User: What chemical problem does a binder face on the cupin type-2 domain-containing protein from Legionella hackeliae?

Advisor: The site is a spread of largely hydrophobic side chains on strands, bordered by loops and scattered polar groups. A binder has to cover the greasy surface without burying polar atoms that lack partners. All structures and binding outcomes discussed here are computational estimates, and none has been measured.

User: The target sequence is: MLLMNGKLNLATKEKLSHGVELCEIHLDENVPFRGSYFAVQPGCQTPLDAHQEKEIWIILKGTGILHCDNRIIPVNENDILYFKAHSTHQICNSGANNLLVCSIYW

The starting design, a helical minibinder of 90 residues, is: SSEKLKDALLFFVAIFYMILEVVNPEKEEEHEEIFKDLLKILKKPEHTEKSFEDIMEISVKGLKAVGGSEEKVEVLKKLLEIFKKELEEQ

Backbone model:
């Protein structure tokens, strides 16, 4: 779906190694937020990441285990997770179904 | 500014689209009708606090119509509040 002014363009899914598929949300304008949608297959995990952008994850479906800095935190569907600048973050899908996450970062 | 408000609303609508696809991917016709209503708000020449209220009302109604849970409705509300806060602090 494309909007006329500030076109919304869902990029083609990119398969990251480790059973993660990611789709970035691109707008043709300089907006204050960026976003992505990613799916983690059962038994798989995201890469450990850290960056200067603040980031929010919304757990849209499924459950998992979050590794954040030196903490290990169980997460559930509909949780909203906040990562301050430079925090390390990684989520593991210990469930039987895909773990679906929406990311907003800025 | 009105342009920043429009950008935030566009981003909210993009995230909302993904939530609809997760909740009920088979209801494409209902998704399209919901987006028609959202687009009417987005195409207005200026955007204000009322634009956020209208977008939220349409989004909540649409999410419930496709079988979205009250928990998902709360996610939408929190998300929109985050975007409003970020714009007000600029």
């Amino acid at each position: 779906m494309l909007l006329m002014n500030g076109k919304l363009n869902l990029a083609t899914k990119e398969k990251l190694s480790h059973g993660v598929e990611l789709c970035e949300i691109h707008l043709d304008e300089n907006v204050p937020f960026r976003g992505s949608y990613f799916a983690v297959q059962p038994g798989c995990q995201t890469p450990l990441d850290a960056h200067q952008e603040k980031e929010i994850w919304i757990i849209l479906k499924g459950t998992g285990i979050l590794h954040c800095d030196n903490r290990i935190i169980p997460v559930n569907e509909n949780d909203i997770l906040y990562f301050k600048a430079h925090s390390t973050h990684q989520i593991c899908n210990s469930g039987a179904n895909n773990l679906l996450v929406c990311s907003i970062y800025w | 500014s009105s342009e920043k408000l429009k950008d935030a609303l566009l981003f909210f609508v993009a995230i909302f689209y993904m939530i609809l696809e997760v909740v009920n991917p088979e209801k494409e016709e209902e998704h399209e009708e919901i987006f028609k209503d959202l687009l009417k708000i987005l195409k207005k020449p200026e955007h204000t606090e009322k634009s956020f209220e209208d977008i939220m009302e349409i989004s909540v109604k649409g999410l419930k119509a496709v079988g979205g849970s009250e928990e998902k409705v709360e996610v939408l509300k929190k998300l929109l509040e985050i975007f409003k806060k970020e714009l007000e602090e600029q």

Each mutant is compared with the incumbent, the best design so far. What does Lys6Glu do in helix 1?

Advisor: The predicted effect is strongly positive, and this mutant becomes the incumbent. Neither lysine nor glutamate keeps a steady hold on the target, so the contacts leave the gain unexplained.

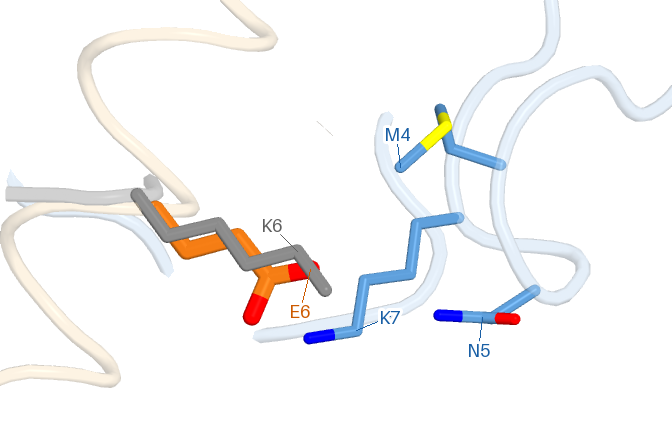
Lys6Glu near target Met4, Asn5 and Lys7, with the old side chain gray, the new one orange and target residues blue. In every panel, a dashed line is a polar contact in that particular model; the text follows the consensus of the predictions, so the two can differ.

User: What about Phe35Leu/His47Phe, in helix 2 and a loop?

Advisor: The pair has a large negative predicted effect. Neither position engages the target steadily, before or after. Elsewhere, binder Ala8 meets target Phe33 while binder Leu79 leaves target Ile104, suggesting an indirect shift that cannot be assigned to either substitution.

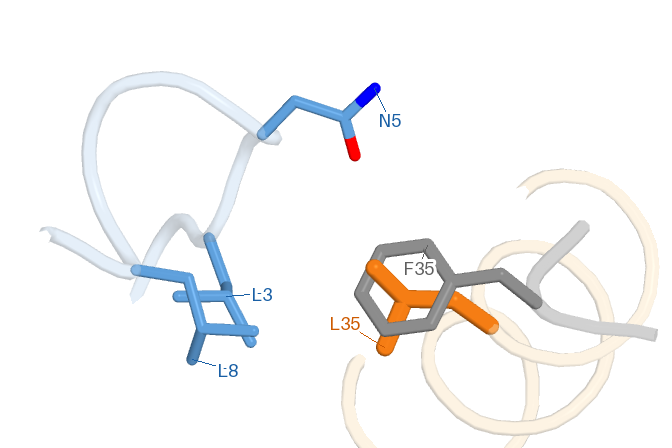
Phe35Leu with target Leu3, Asn5 and Leu8.

User: And Leu10Ala, in helix 1?

Advisor: Strongly negative, by prediction. The binder's leucine rests against target Lys7, whereas alanine only grazes target Met1. Although binder Phe11 picks up target Val31, a methyl group is probably too small to replace the leucine's nonpolar surface.

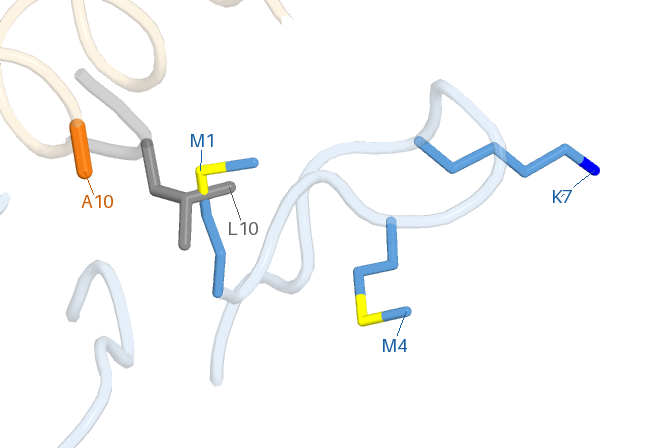
Leu10Ala with target Met1, Met4 and Lys7.

User: How does Leu10Phe/Leu87Phe fare?

Advisor: Its predicted effect is negative. Binder Phe10 gives up target Lys7 and merely brushes target Leu3. In helix 4, position 87 trades a faint touch on target Pro32 for packing against target Phe33, but binder Leu79 loses target Ile104. Added aromatic bulk apparently does not pay here, though either ring could be responsible.

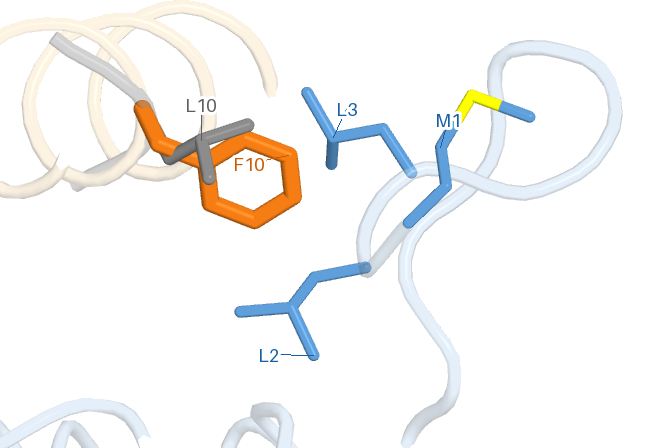
Leu10Phe with target Met1, Leu2 and Leu3, the old binder laid onto the new pose.

User: What follows from Glu71Asp, in helix 4?

Advisor: A large negative effect is predicted. Both acids lie against target Asn78, so the local contact explains little. Binder Phe35 gains target Leu2, but binder Val22 loses target Leu100 and binder Lys72 stops packing against target Leu60. Removing one methylene may alter how the binder sits.

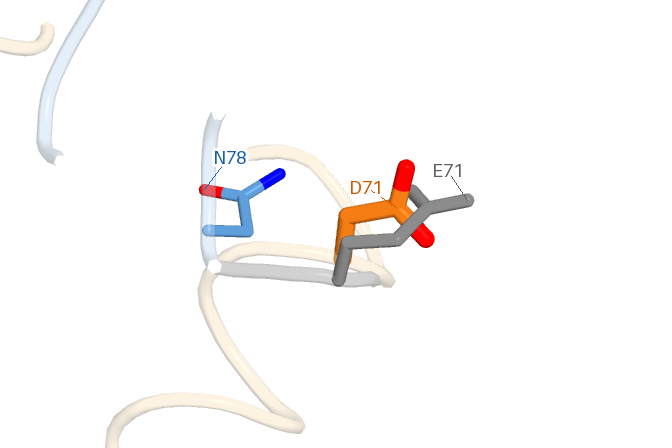
Glu71Asp beside target Asn78.

User: And Phe35Leu by itself?

Advisor: The predicted effect is strongly negative, even though the leucine reaches target Leu2 and the phenylalanine has no steady partner. The contacts offer no reason, but this substitution alone is enough to set the present incumbent back.

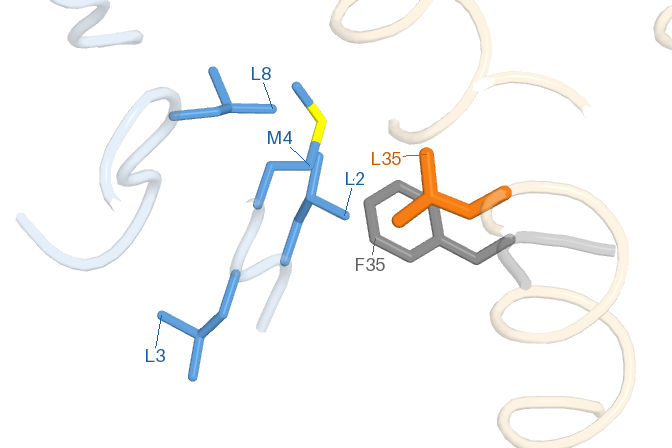
Phe35Leu with target Leu2, Leu3, Leu4's neighbouring position Met4 and Leu8.

User: What does Met18Phe/Leu42Ala do, across helices 1 and 2?

Advisor: It comes out negative in the prediction. Binder Phe18 keeps methionine's partners, target Leu10 and Tyr37, and adds target Ile25. Position 42 stays clear of the target. The rigid ring may fit less comfortably, or alanine may weaken the binder's own packing; the pair cannot distinguish these.

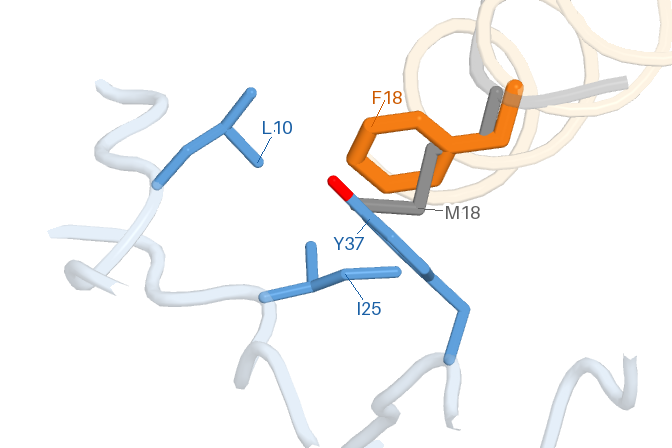
Met18Phe with target Leu10, Ile25 and Tyr37.

User: How about Glu6Gln/Glu71Pro/Leu87Ala?

Advisor: Together they have a strongly negative predicted effect. Binder position 6 remains without a partner, Pro71 still meets target Asn78, and Ala87 loses the slight touch on target Pro32. Binder Leu79 also leaves target Ile104. Proline might disturb helix 4, but its share is not isolated.

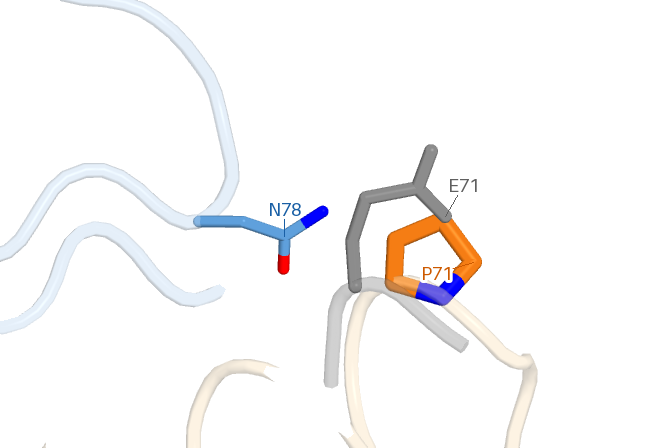
Glu71Pro beside target Asn78.

User: What happens with Ile19Thr/Phe83Tyr?

Advisor: The predicted effect is heavily negative, and the binder can no longer be placed reliably. In the incumbent, Ile19 of helix 1 covers target Leu60, and Phe83 of helix 4 lies against target Phe33 and Ile104. Each substitution brings a hydroxyl to a greasy contact, where shedding water is plausibly costly.

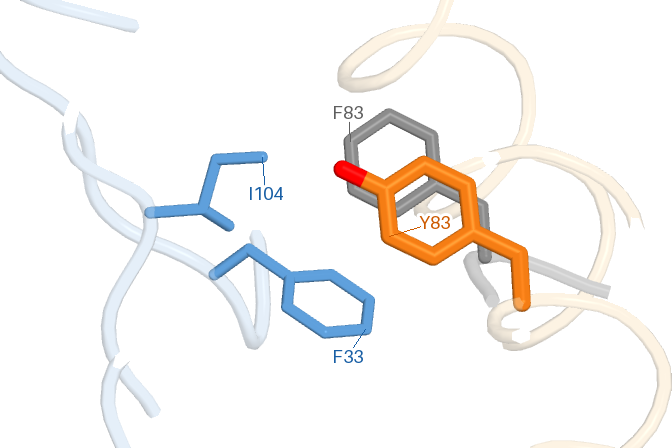
Phe83Tyr with target Phe33 and Ile104.

User: And Leu39Ala/Leu42Gln, both in helix 2?

Advisor: Predicted binding takes a large negative turn. Binder position 39 switches from target Leu3 to Met4, Gln42 skims target Leu2, and binder Tyr17 gains target Lys7. Meanwhile binder Val22 and Leu79 lose target Leu100 and Ile104, respectively. New contacts near the target's N-terminus seem poor compensation for those on the strands.

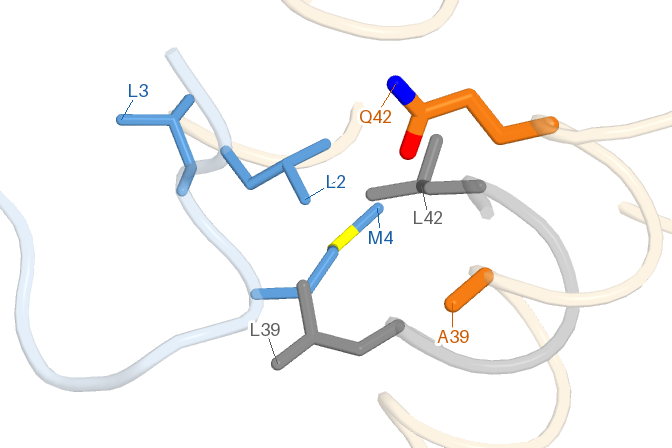
Leu39Ala/Leu42Gln with target Leu2, Leu3 and Met4.

User: What does Lys72Asp do in helix 4?

Advisor: It is strongly negative by prediction, leaving no dependable bound arrangement. The binder's lysine lies along target Leu60, hydrogen-bonds to that residue's backbone and to target Asn78, and forms a salt bridge with target Glu77. Aspartate is shorter, cannot donate those hydrogen bonds and would probably repel the glutamate.

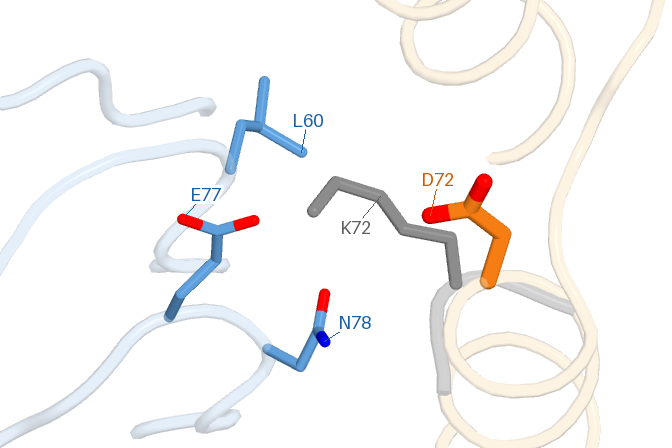
Lys72Asp with target Leu60, Glu77 and Asn78.

User: How does Phe11Gln/Ile15Gln/Lys78Phe compare?

Advisor: The predicted effect is strongly negative, and the binder's placement becomes uncertain. In the incumbent, Phe11 nestles among target Ile25, Leu27, Phe33, Arg34, Gly35 and Ile104. Binder Ile15 covers target Cys102 and Ile104, and binder Lys78 leans on target Ile80. Polar amides likely suit that hydrophobic centre badly, although the phenylalanine at 78 could contribute.

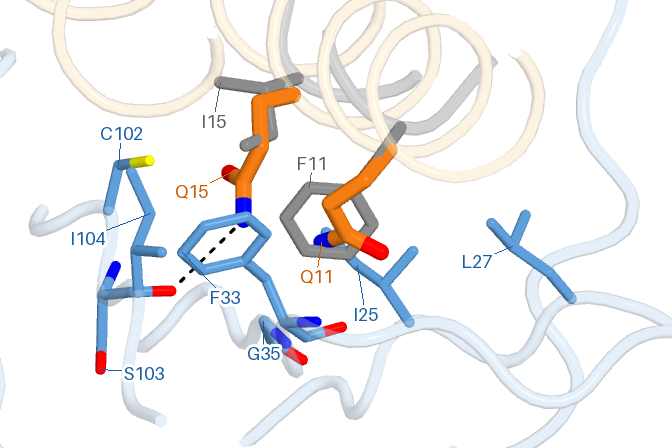
Phe11Gln/Ile15Gln with target Ile25, Leu27, Phe33, Gly35, Cys102 and Ile104.

User: What about Tyr17Glu/Met18Ile/Phe35Leu?

Advisor: The predicted effect is positive, and all three pass into the new incumbent. Binder Tyr17 has no steady partner, whereas Glu17 contacts target Leu2 and hydrogen-bonds to its backbone. Binder Ile18 keeps target Tyr37 and exchanges target Leu10 for Ile25. Binder Leu35 stays off the target, and binder Ile82 loses target Ile56. Since Phe35Leu is unfavorable alone, the helix 1 changes probably outweigh it or alter its setting.

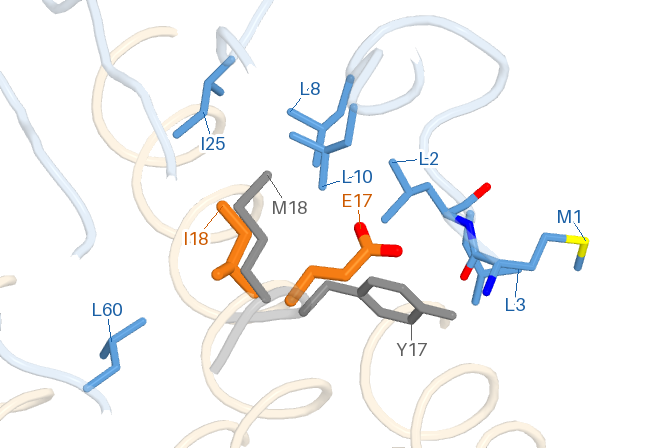
Met18Ile/Tyr17Glu with target residues including Leu2, Leu8, Leu10 and Ile25.

User: And Glu6Arg/Glu71Gly on that background?

Advisor: This pair is positive in the prediction and becomes the incumbent. Binder Arg6 has no steady partner, and Gly71 only just reaches target Asn78. Binder Glu17 gains target Leu8 but loses its hydrogen bond to target Leu2. These contacts do not explain the gain, but they suggest that neither that bond nor an acid at position 6 is essential.

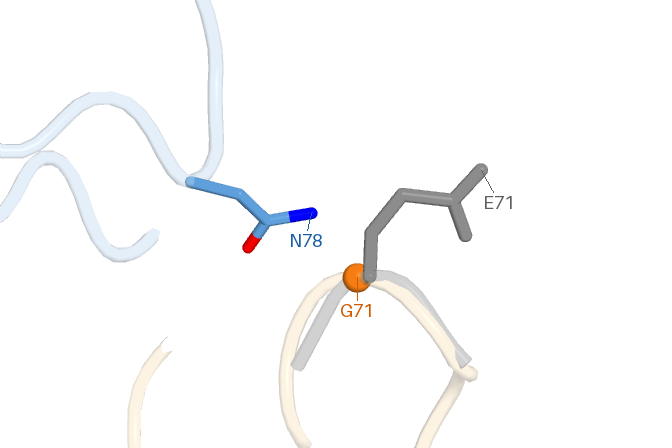
Glu71Gly beside target Asn78.

User: What comes of Asp7Ala/Leu39Glu/Ile41Val?

Advisor: The predicted effect is about neutral, so the incumbent stays. In helix 1, Ala7 keeps target Val31 but lets go of target Asn30. In helix 2, Glu39 meets target Met4 just as leucine does, and position 41 remains out of contact. These peripheral positions look tolerant, unless opposing effects cancel.

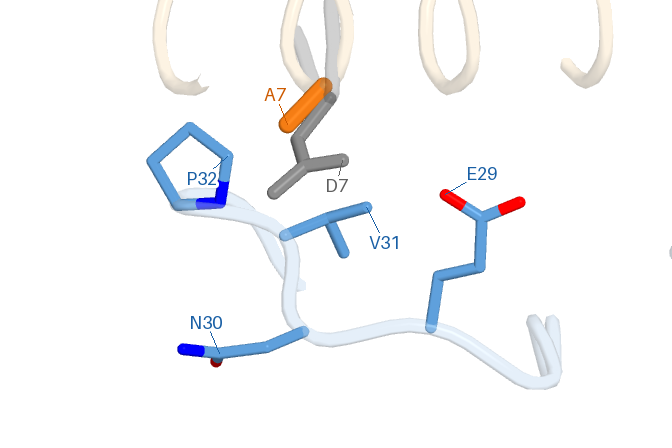
Asp7Ala with target Glu29, Asn30, Val31 and Pro32.

User: And Ala8Val, in helix 1?

Advisor: There is essentially no predicted change, and it is not carried forward. Valine keeps alanine's contact with target Phe33 and adds target Pro32. There seems to be room for branching beside this loop, but little reward.

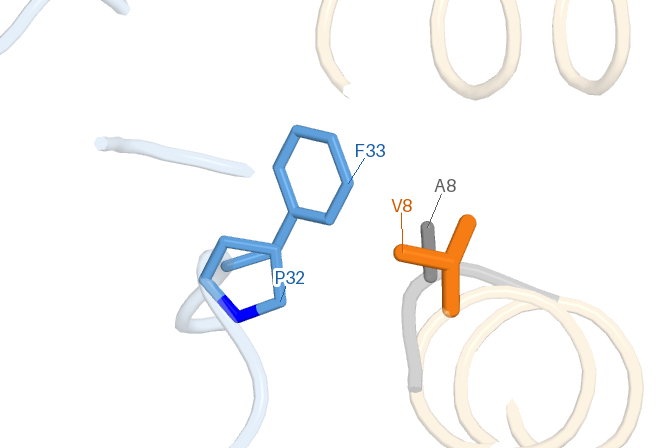
Ala8Val with target Pro32 and Phe33.

User: How does Phe11Tyr/Ala14Val do in the same helix?

Advisor: It has a negative predicted effect. Binder Tyr11 gains target Val31 and a hydrogen bond to the backbone of target Gly35, but loses target Ile25 and Ile104. Binder Val14 keeps alanine's partners, target Leu8 and Leu27, while binder Leu79 also leaves target Ile104. The hydroxyl may pull the ring from its hydrophobic seat, or valine may crowd the helix outward.

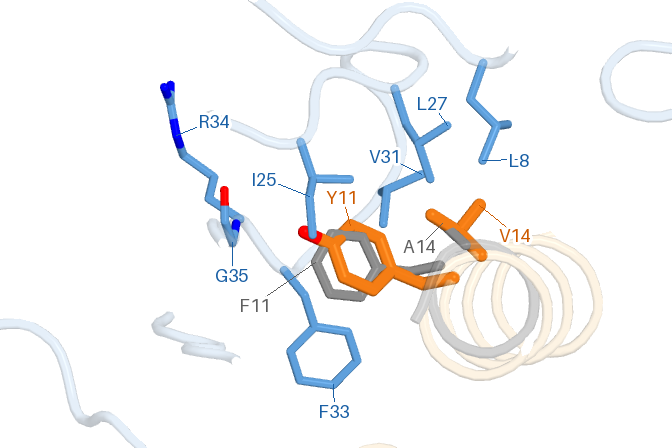
Phe11Tyr/Ala14Val with target Leu8, Ile25, Leu27, Val31, Phe33, Arg34 and Gly35.

User: What about Lys4Leu/Val75Ile/Glu89Lys?

Advisor: The prediction is roughly neutral, and the incumbent stands. In helix 1, Leu4 firms up a faint contact with target Pro32. In helix 4, Ile75 adds target Ile80 to valine's partners, Ile58 and Asn78. However, binder Lys89 comes near the like charge of target Lys54, and binder Glu17 loses target Leu8. Gains and costs may balance.

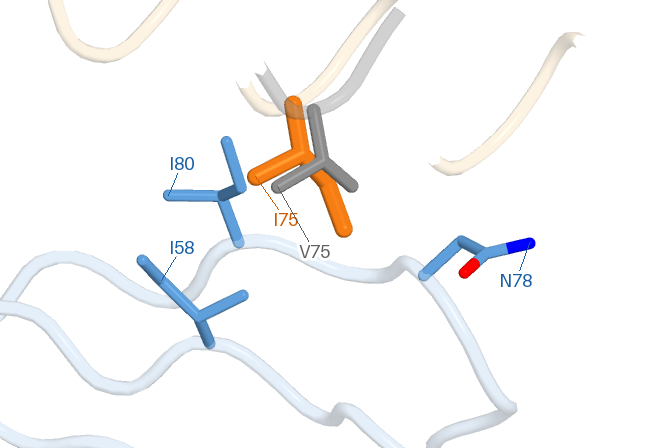
Val75Ile with target Ile58, Asn78 and Ile80.

User: Which design is best overall?

Advisor: The one carrying Lys6Arg/Tyr17Glu/Met18Ile/Phe35Leu/Glu71Gly relative to the start. Its predicted binding is far better than the starting design's, and its interface is modelled with confidence.

Its sequence is: SSEKLRDALLFFVAIFEIILEVVNPEKEEEHEEILKDLLKILKKPEHTEKSFEDIMEISVKGLKAVGGSEGKVEVLKKLLEIFKKELEEQ

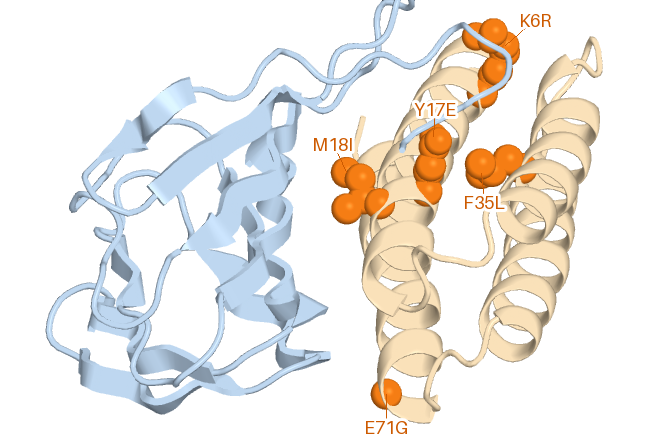
The final complex, with the target pale blue, the binder pale orange and side chains that differ from the start as orange spheres.

User: So what does this target want from a binder?

Advisor: The predictions favor hydrophobic coverage of the strands by helices 1 and 4. On helix 1, that means a phenylalanine at 11 among target Ile25, Leu27, Phe33 and Ile104, with a small Ala14 nearby. Aliphatic side chains follow: Ile15 over target Cys102 and Ile104, Ile18 against target Ile25 and Tyr37, and Ile19 and Val22 at target Leu60.

On helix 4, they favor Leu79 and Phe83 converging on target Ile104, a residue that Leu79 loses in several poorer mutants. Polar groups belong at the borders. Binder Lys72 supplies reach, positive charge and hydrogen-bond donors for target Glu77, Asn78 and the Leu60 backbone, while binder Glu86 pairs with target Lys54 and Trp106. Much of this rests on modelled contacts or combined substitutions, so individual contributions are uncertain.

The predictions argue against aspartate at binder positions 71 or 72, alanine at 10, and combinations that put hydroxyls or amides into the hydrophobic centre. They give little reason to add bulk at the rim, and favor judging each new contact by whether the central packing survives it.